The target is shikimate kinase from Cytophagales.

Target sequence: MKIYLIGMPGSGKTTLGRQLAEELLLLFVDLDKEIERQEGKSISQIFAEQGEDYFRQVESRLLTEWASSTKGFVMATGGGAPCFYNGMDTILKTGFSIFLDVPVSELLARLDRKTDRPLLHAADAAERREKITTMSHVRQPIYATANVTIHNADLPALLKAIHLKN

Starting minibinder sequence: MKPELARQVDAVVARYEEGVRRTDALGDGAESLARYRVVLRRELLALLALFMGATPSEKREIAEVGYGFYQHAKRKIAYYAQQ

Folding the sequences together gives this model.
């Protein structure tokens, strides 16, 4: 069983994904951590030294490798993974996708001033708010093509969605 | 925004609207939902590509189009799921 959590940074993918994997006795995979482990450097360093397109190629390759494996897992996807190199198609073909839909205001409250996301780096709070808002407006419609959308998700809601799938 | 980029954004919107018309004609909620998701994803990926290459002011304009797609998608997905 492959389960993919999809959403913006700050939507709870890592926290809820780990809890869900524990409950289902599945591997938990944080795709961004897997990229950092494989490349030996942070995502910020990858962007700075090799560029975004290189990062997206690594992201796509690792997503595909996990998706093609015989392993069961819960994956916290990176915010861009569904958006590049047919990532959403890979997700839909190989497992069950859950979009964690969180309003922009809530994302801003959860993402404190210490975000380490290269695309969300900003000179001040107003610029960061605009980047999150505009990026959310173009990415969340892609996320909405997931098998299920859950607003204000918690572990019981995730378990219910998986149970109803069967 | 530059006239060429505006034409590209307009083309995305036009293809989306045509895809929705075809999806509405299917008349079966589950089939319509599956088809609509394909149409939506295809055109939103096209819009995102235009967004990534745009200037900051153009990004704001394209984001308004994306927000419109998102609001419309929420209504269509709920509608098809209830049929």
């Amino acid at each position: 069983m492959k389960i993919y959590l999809i959403g913006m940074p700050g939507s709870g993918k890592t926290t809820l994904g780990r809890q869900l994997a524990e409950e289902l006795l599945l591997l938990f995979v944080d795709l961004d951590k897997e990229i950092e482990r494989q490349e030996g450097k942070s995502i910020s360093q990858i962007f700075a030294e090799q560029g975004e397109d290189y990062f997206r190629q690594v992201e796509s390759r690792l997503l595909t490798e996990w998706a093609s494996s015989t392993k069961g897992f819960v994956m916290a996807t990176g915010g861009g993974a569904p958006c590049f190199y047919n990532g959403m198609d890979t997700i839909l073909k190989t497992g069950f996708s859950i979009f964690l839909d969180v309003p922009v205001s809530e994302l801003l409250a959860r993402l404190d001033r210490k975000t380490d996301r290269p695309l969300l780096h900003a000179a001040d709070a107003a610029e960061r708010r605009e980047k999150i808002t505009t990026m959310s407006h173009v990415r969340q419609p892609i996320y909405a093509t997931a098998n299920v959308t859950i607003h204000n998700a918690d572990l019981p809601a995730l378990l219910k969605a998986i149970h109803l799938k069967n | 925004m530059k006239p060429e980029l505006a034409r590209q954004v307009d083309a995305v919107v036009a293809r989306y609207e045509e895809g929705v018309r075809r999806t509405d004609a299917l008349g079966d909620g589950a089939e319509s939902l599956a088809r609509y998701r394909v149409v939506l994803r295809r055109e939103l990926l096209a819009l995102l590509a235009l967004f990534m290459g745009a200037t900051p002011s153009e990004k704001r304009e394209i984001a308004e189009v994306g927000y419109g797609f998102y609001q419309h998608a929420k209504r269509k997905i709920a509608y098809y799921a209830q049929q």

All structures and binding outcomes described here are computed predictions, and none has been measured.

The binder's F51, on helix 2, rests against the target's T134, M135 and V138. What happens when F51Y adds a hydroxyl to its ring?

Result: By the model, this design is about as likely to bind as the starting sequence, which remains the baseline. Y51 keeps only the contact with V138, so this patch seems to tolerate some change in how the ring sits.

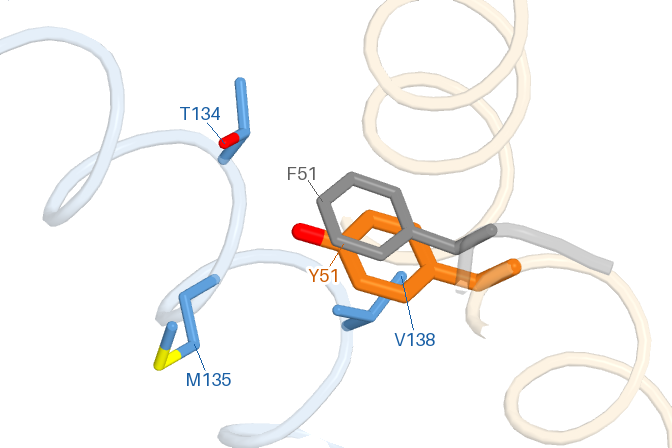
F51Y beside the target's T134, M135 and V138, with the old side chain in gray, the new one in orange and target residues in blue. In every panel, a dashed line is a polar contact in that particular model; the description keeps to bonds found in a majority of the models.

One turn away, the binder's L48 touches the target's C83, V138 and I142. How does L48H, which puts a polar ring among these largely nonpolar neighbors, fare?

Result: The model finds the design far more likely to bind, and it becomes the baseline. H48 keeps C83 and I142, leaves V138, and reaches the target's F84 and R139, forming a hydrogen bond to R139. Histidine probably suits the site because it can both fill space and engage a polar partner. Elsewhere, the binder's M52 and A63 gain contacts with the target's M135 and H137, respectively.

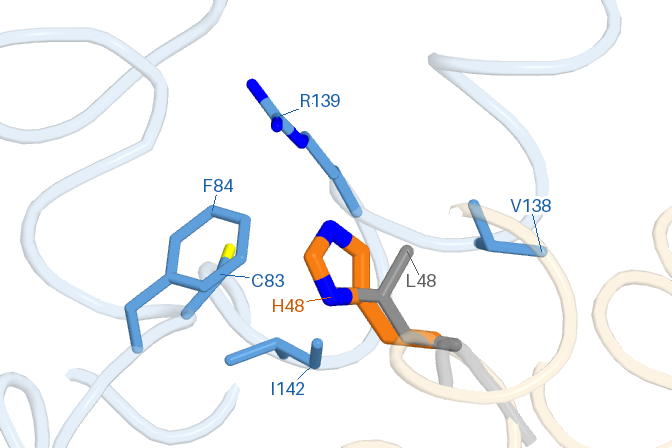
L48H among the target's C83, F84, V138, R139 and I142.

In this baseline, the binder's F51 still covers the target's T134, M135 and V138. What does F51N, a change to a small amide, do?

Result: Binding becomes far less likely in the model, so F51 stays. The binder cannot be placed reliably on the target, leaving no new contacts to interpret. A short polar side chain is presumably a poor cover for the methionine and valine.

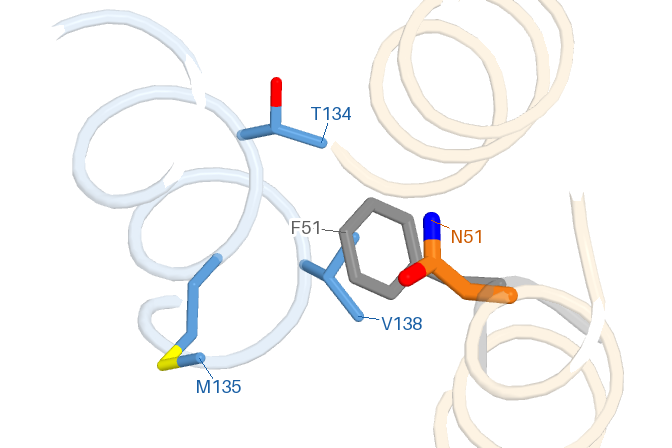
F51N with the target's T134, M135 and V138.

On binder helix 3, R60 lies against the target's E130 and forms a salt bridge with it. What follows when R60E reverses the charge?

Result: This design is predicted to be less likely to bind and is set aside. E60 still touches E130, but two negative charges now sit close together, which probably turns an attraction into a repulsion.

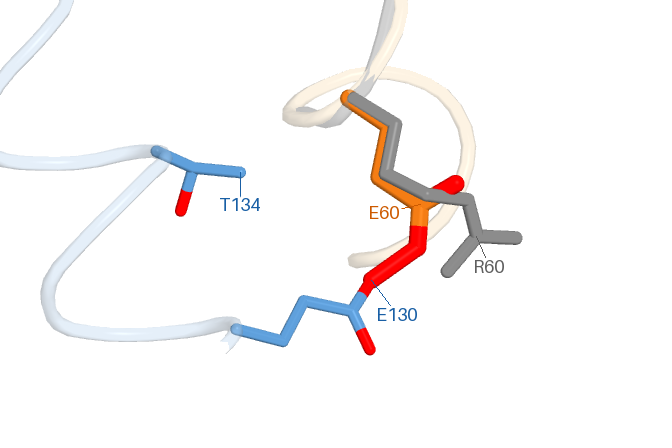
R60E near the target's E130 and T134.

R37, on binder helix 2, only grazes the target's A144 and T145. Does R37K, exchanging one positive side chain for another, matter?

Result: By the model, the design is more likely to bind, and K37 joins H48 in the baseline. The lysine settles against T145 and forms a hydrogen bond to the target's backbone at A146, while the binder's A63 loses contact with the target's H137. The gain may reflect a better fit than arginine's bulky tip allows, since the charge is unchanged.

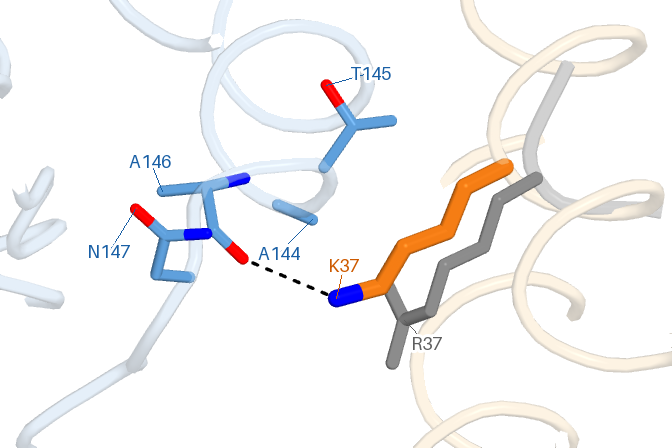
R37K beside the target's A144, T145, A146 and N147.

The binder's Y67, on helix 3, leans on the target's H137. What comes of Y67R, which trades the aromatic ring for a long, charged chain?

Result: The predicted likelihood of binding hardly moves, and the baseline keeps Y67. R67 also lies against H137, suggesting that this contact does not require an aromatic ring.

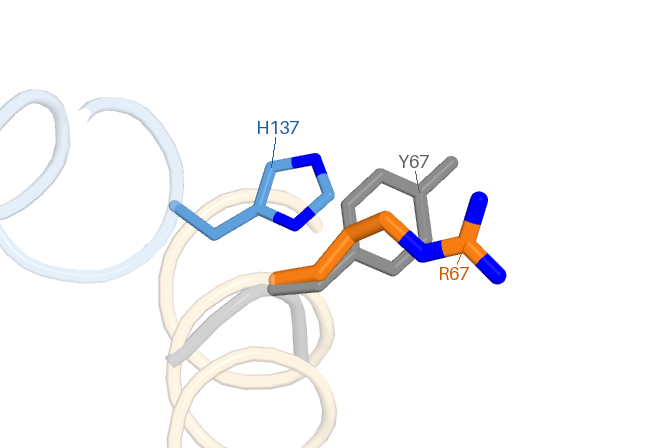
Y67R next to the target's H137.

R41, on binder helix 2, contacts the target's M88, L92 and T145, with a salt bridge to D89 and a hydrogen bond to T145. How does the replacement R41K play out?

Result: The model rates this design less likely to bind, so R41 is retained. K41 keeps the same neighbors and the salt bridge but lacks the hydrogen bond to T145. Arginine's branched tip can serve several polar partners at once, which may explain the difference. A new contact between the binder's Y70 and the target's F99 does not appear to compensate.

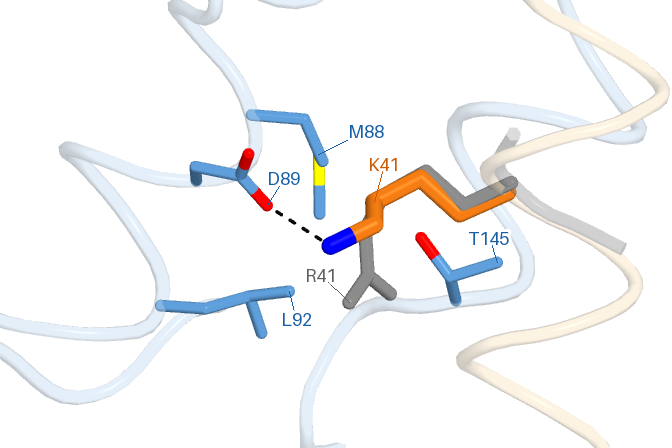
R41K among the target's M88, D89, L92 and T145.

The phenyl ring of the binder's F51 spans the target's T134, M135 and V138. What if F51W enlarges that ring?

Result: Tryptophan leaves the design less likely to bind, by the model, and is not kept. W51 touches the same target residues, but the neighboring binder residue M52 loses its contact with M135. The larger ring may disturb the fit around it.

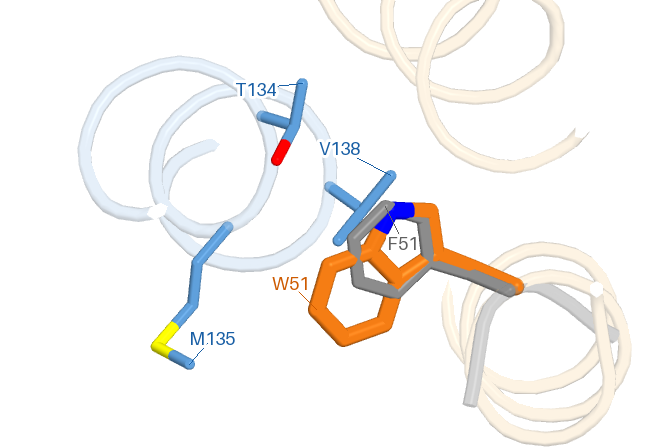
F51W against the target's T134, M135 and V138.

L45, on binder helix 2, sits against the target's C83 and I142. What is the effect of the bulkier replacement L45F?

Result: The model sees about the same chance of binding, and L45 stays. F45 keeps I142 and exchanges C83 for the target's N86, M88 and D89. The contacts gained and lost may roughly balance.

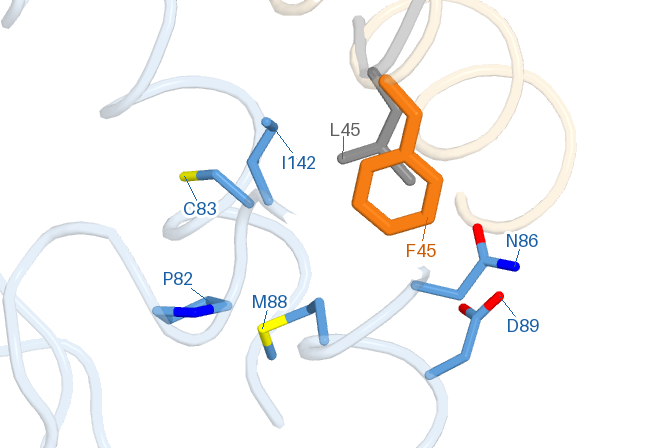
L45F with the target's C83, N86, M88, D89 and I142.

The binder's K37 touches the target's T145 and donates a hydrogen bond to the backbone of A146. Where does K37Q, with its shorter, neutral side chain, leave the design?

Result: It is less likely to bind in the model, and the baseline is unchanged. Q37 only brushes T145 and makes no bond to A146, although the binder's A63 regains the target's H137. The looser contact at position 37 may contribute to the decline.

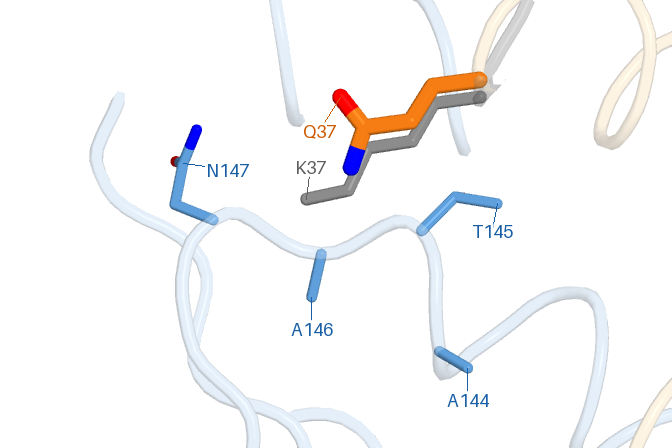
K37Q beside the target's A144, T145, A146 and N147.

The binder's R60 pairs with the target's E130 through a salt bridge. What happens when R60Y puts an uncharged aromatic ring there?

Result: The prediction is a design less likely to bind, so R60 remains. Y60 makes only glancing contact with the target's E130 and T134. Both tyrosine and glutamate give up the salt bridge and fare worse, which suggests that the charge pair itself is useful.

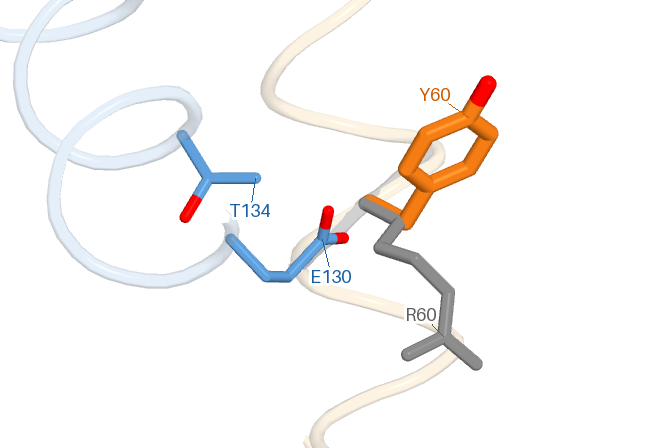
R60Y near the target's E130 and T134.

L44, on binder helix 2, meets the target's nonpolar P141 and I142. How does the design respond to the small, polar serine of L44S?

Result: The model makes it more likely to bind, and S44 is carried into the baseline. Serine still touches P141 and I142, and new contacts appear around it: the binder's L40 reaches P141, while its L47 and H48 reach the target's V138. A smaller side chain plausibly lets the helix settle closer to the target.

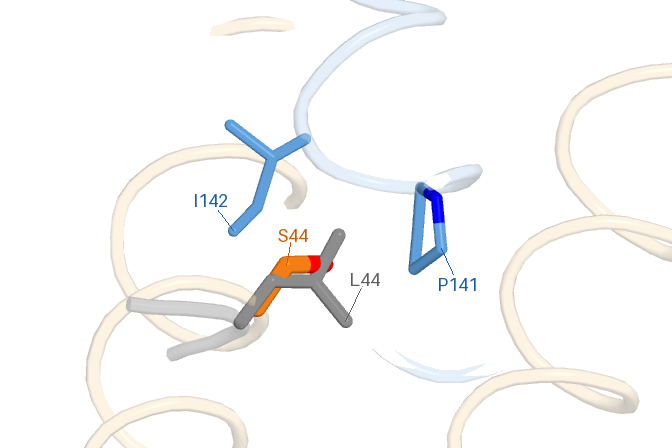
L44S against the target's P141 and I142.

The binder's M52, on helix 2, now rests on the target's F84. What does the aromatic replacement M52Y bring?

Result: Binding is about equally likely by the model, and M52 is kept. Y52 holds on to F84 and also contacts the target's E52, forming a hydrogen bond with it. That bond may do little more than replace bonds to water.

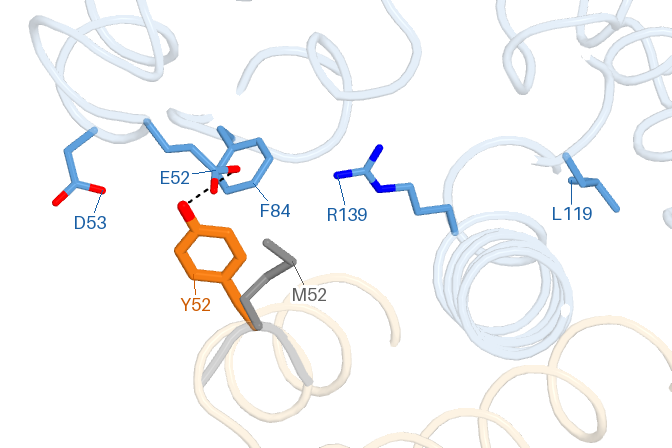
The binder's M52Y with the target's E52, D53, F84, L119 and R139.

F69, on binder helix 3, touches the target's P141. Does it make a difference when F69I swaps the ring for a branched nonpolar chain?

Result: The modelled chance of binding is essentially level, so the baseline retains F69. I69 also touches P141, and either nonpolar shape seems adequate for this contact.

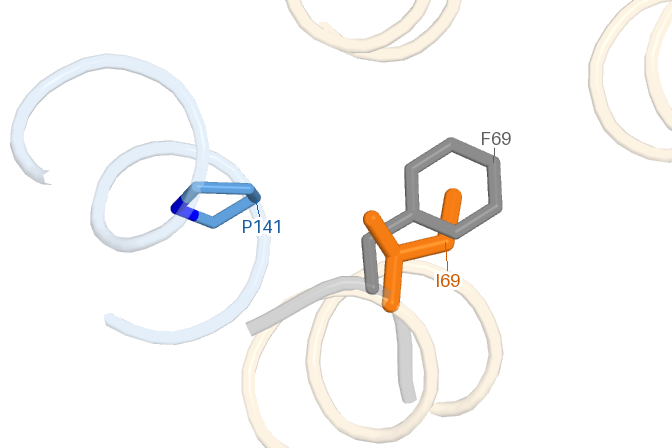
F69I next to the target's P141.

The binder's K37 still lies against the target's T145 and bonds to the backbone of A146. What happens when K37E reverses its charge?

Result: By the model, the design is about as likely to bind as the baseline, which keeps K37. E37 loses the hydrogen bond and only skims T145, much as Q37 does. The contacts do not explain why glutamate is tolerated when glutamine is not, and neither the bond nor a positive charge appears essential here.

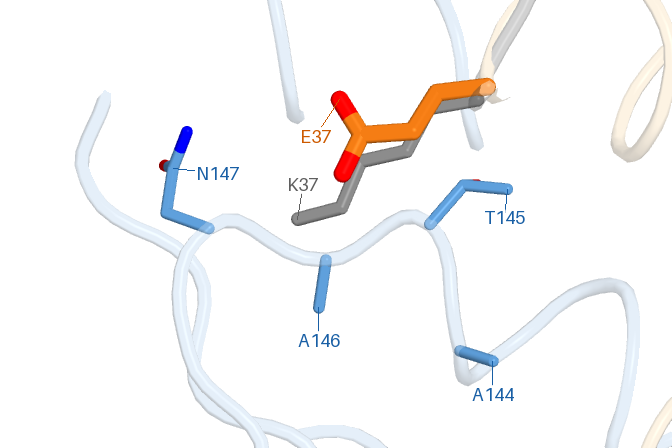
K37E beside the target's A144, T145, A146 and N147.

The best design overall is R37K + L44S + L48H, which the model finds far more likely to bind than the start, with a confidently predicted interface.

Its sequence: MKPELARQVDAVVARYEEGVRRTDALGDGAESLARYKVVLRRESLALHALFMGATPSEKREIAEVGYGFYQHAKRKIAYYAQQ

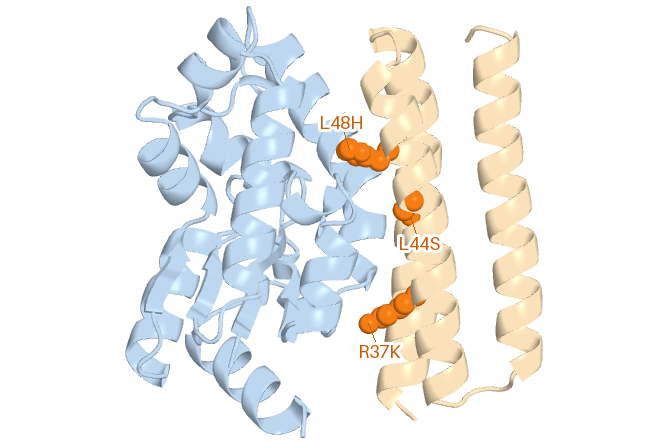
The whole final complex, with the target in pale blue, the binder in pale orange and the side chains that differ from the start as orange spheres.

Against this target, the predictions favor a binder whose helices 2 and 3 cover the target's helical stretch from E130 to T145, together with C83, F84 and M88. At the center, they favor histidine over leucine at binder position 48, where it can bond to the target's R139, and the small serine over leucine at 44. Position 51 does best with a single aromatic ring, phenylalanine or tyrosine, over the target's V138.

Toward the edges, the predictions favor arginine at binder position 60, opposite the target's E130. They also favor arginine at 41, against the target's M88, L92 and T145, although its salt bridge and hydrogen bond are not seen in the final complex. Lysine is preferred to arginine or glutamine at 37, with glutamate about as good. Binder positions 45, 52, 67 and 69 each tolerate the one alternative tried. The choices to avoid, by the model, are asparagine at 51 above all, then tryptophan at 51, glutamate or tyrosine at 60, lysine at 41 and glutamine at 37.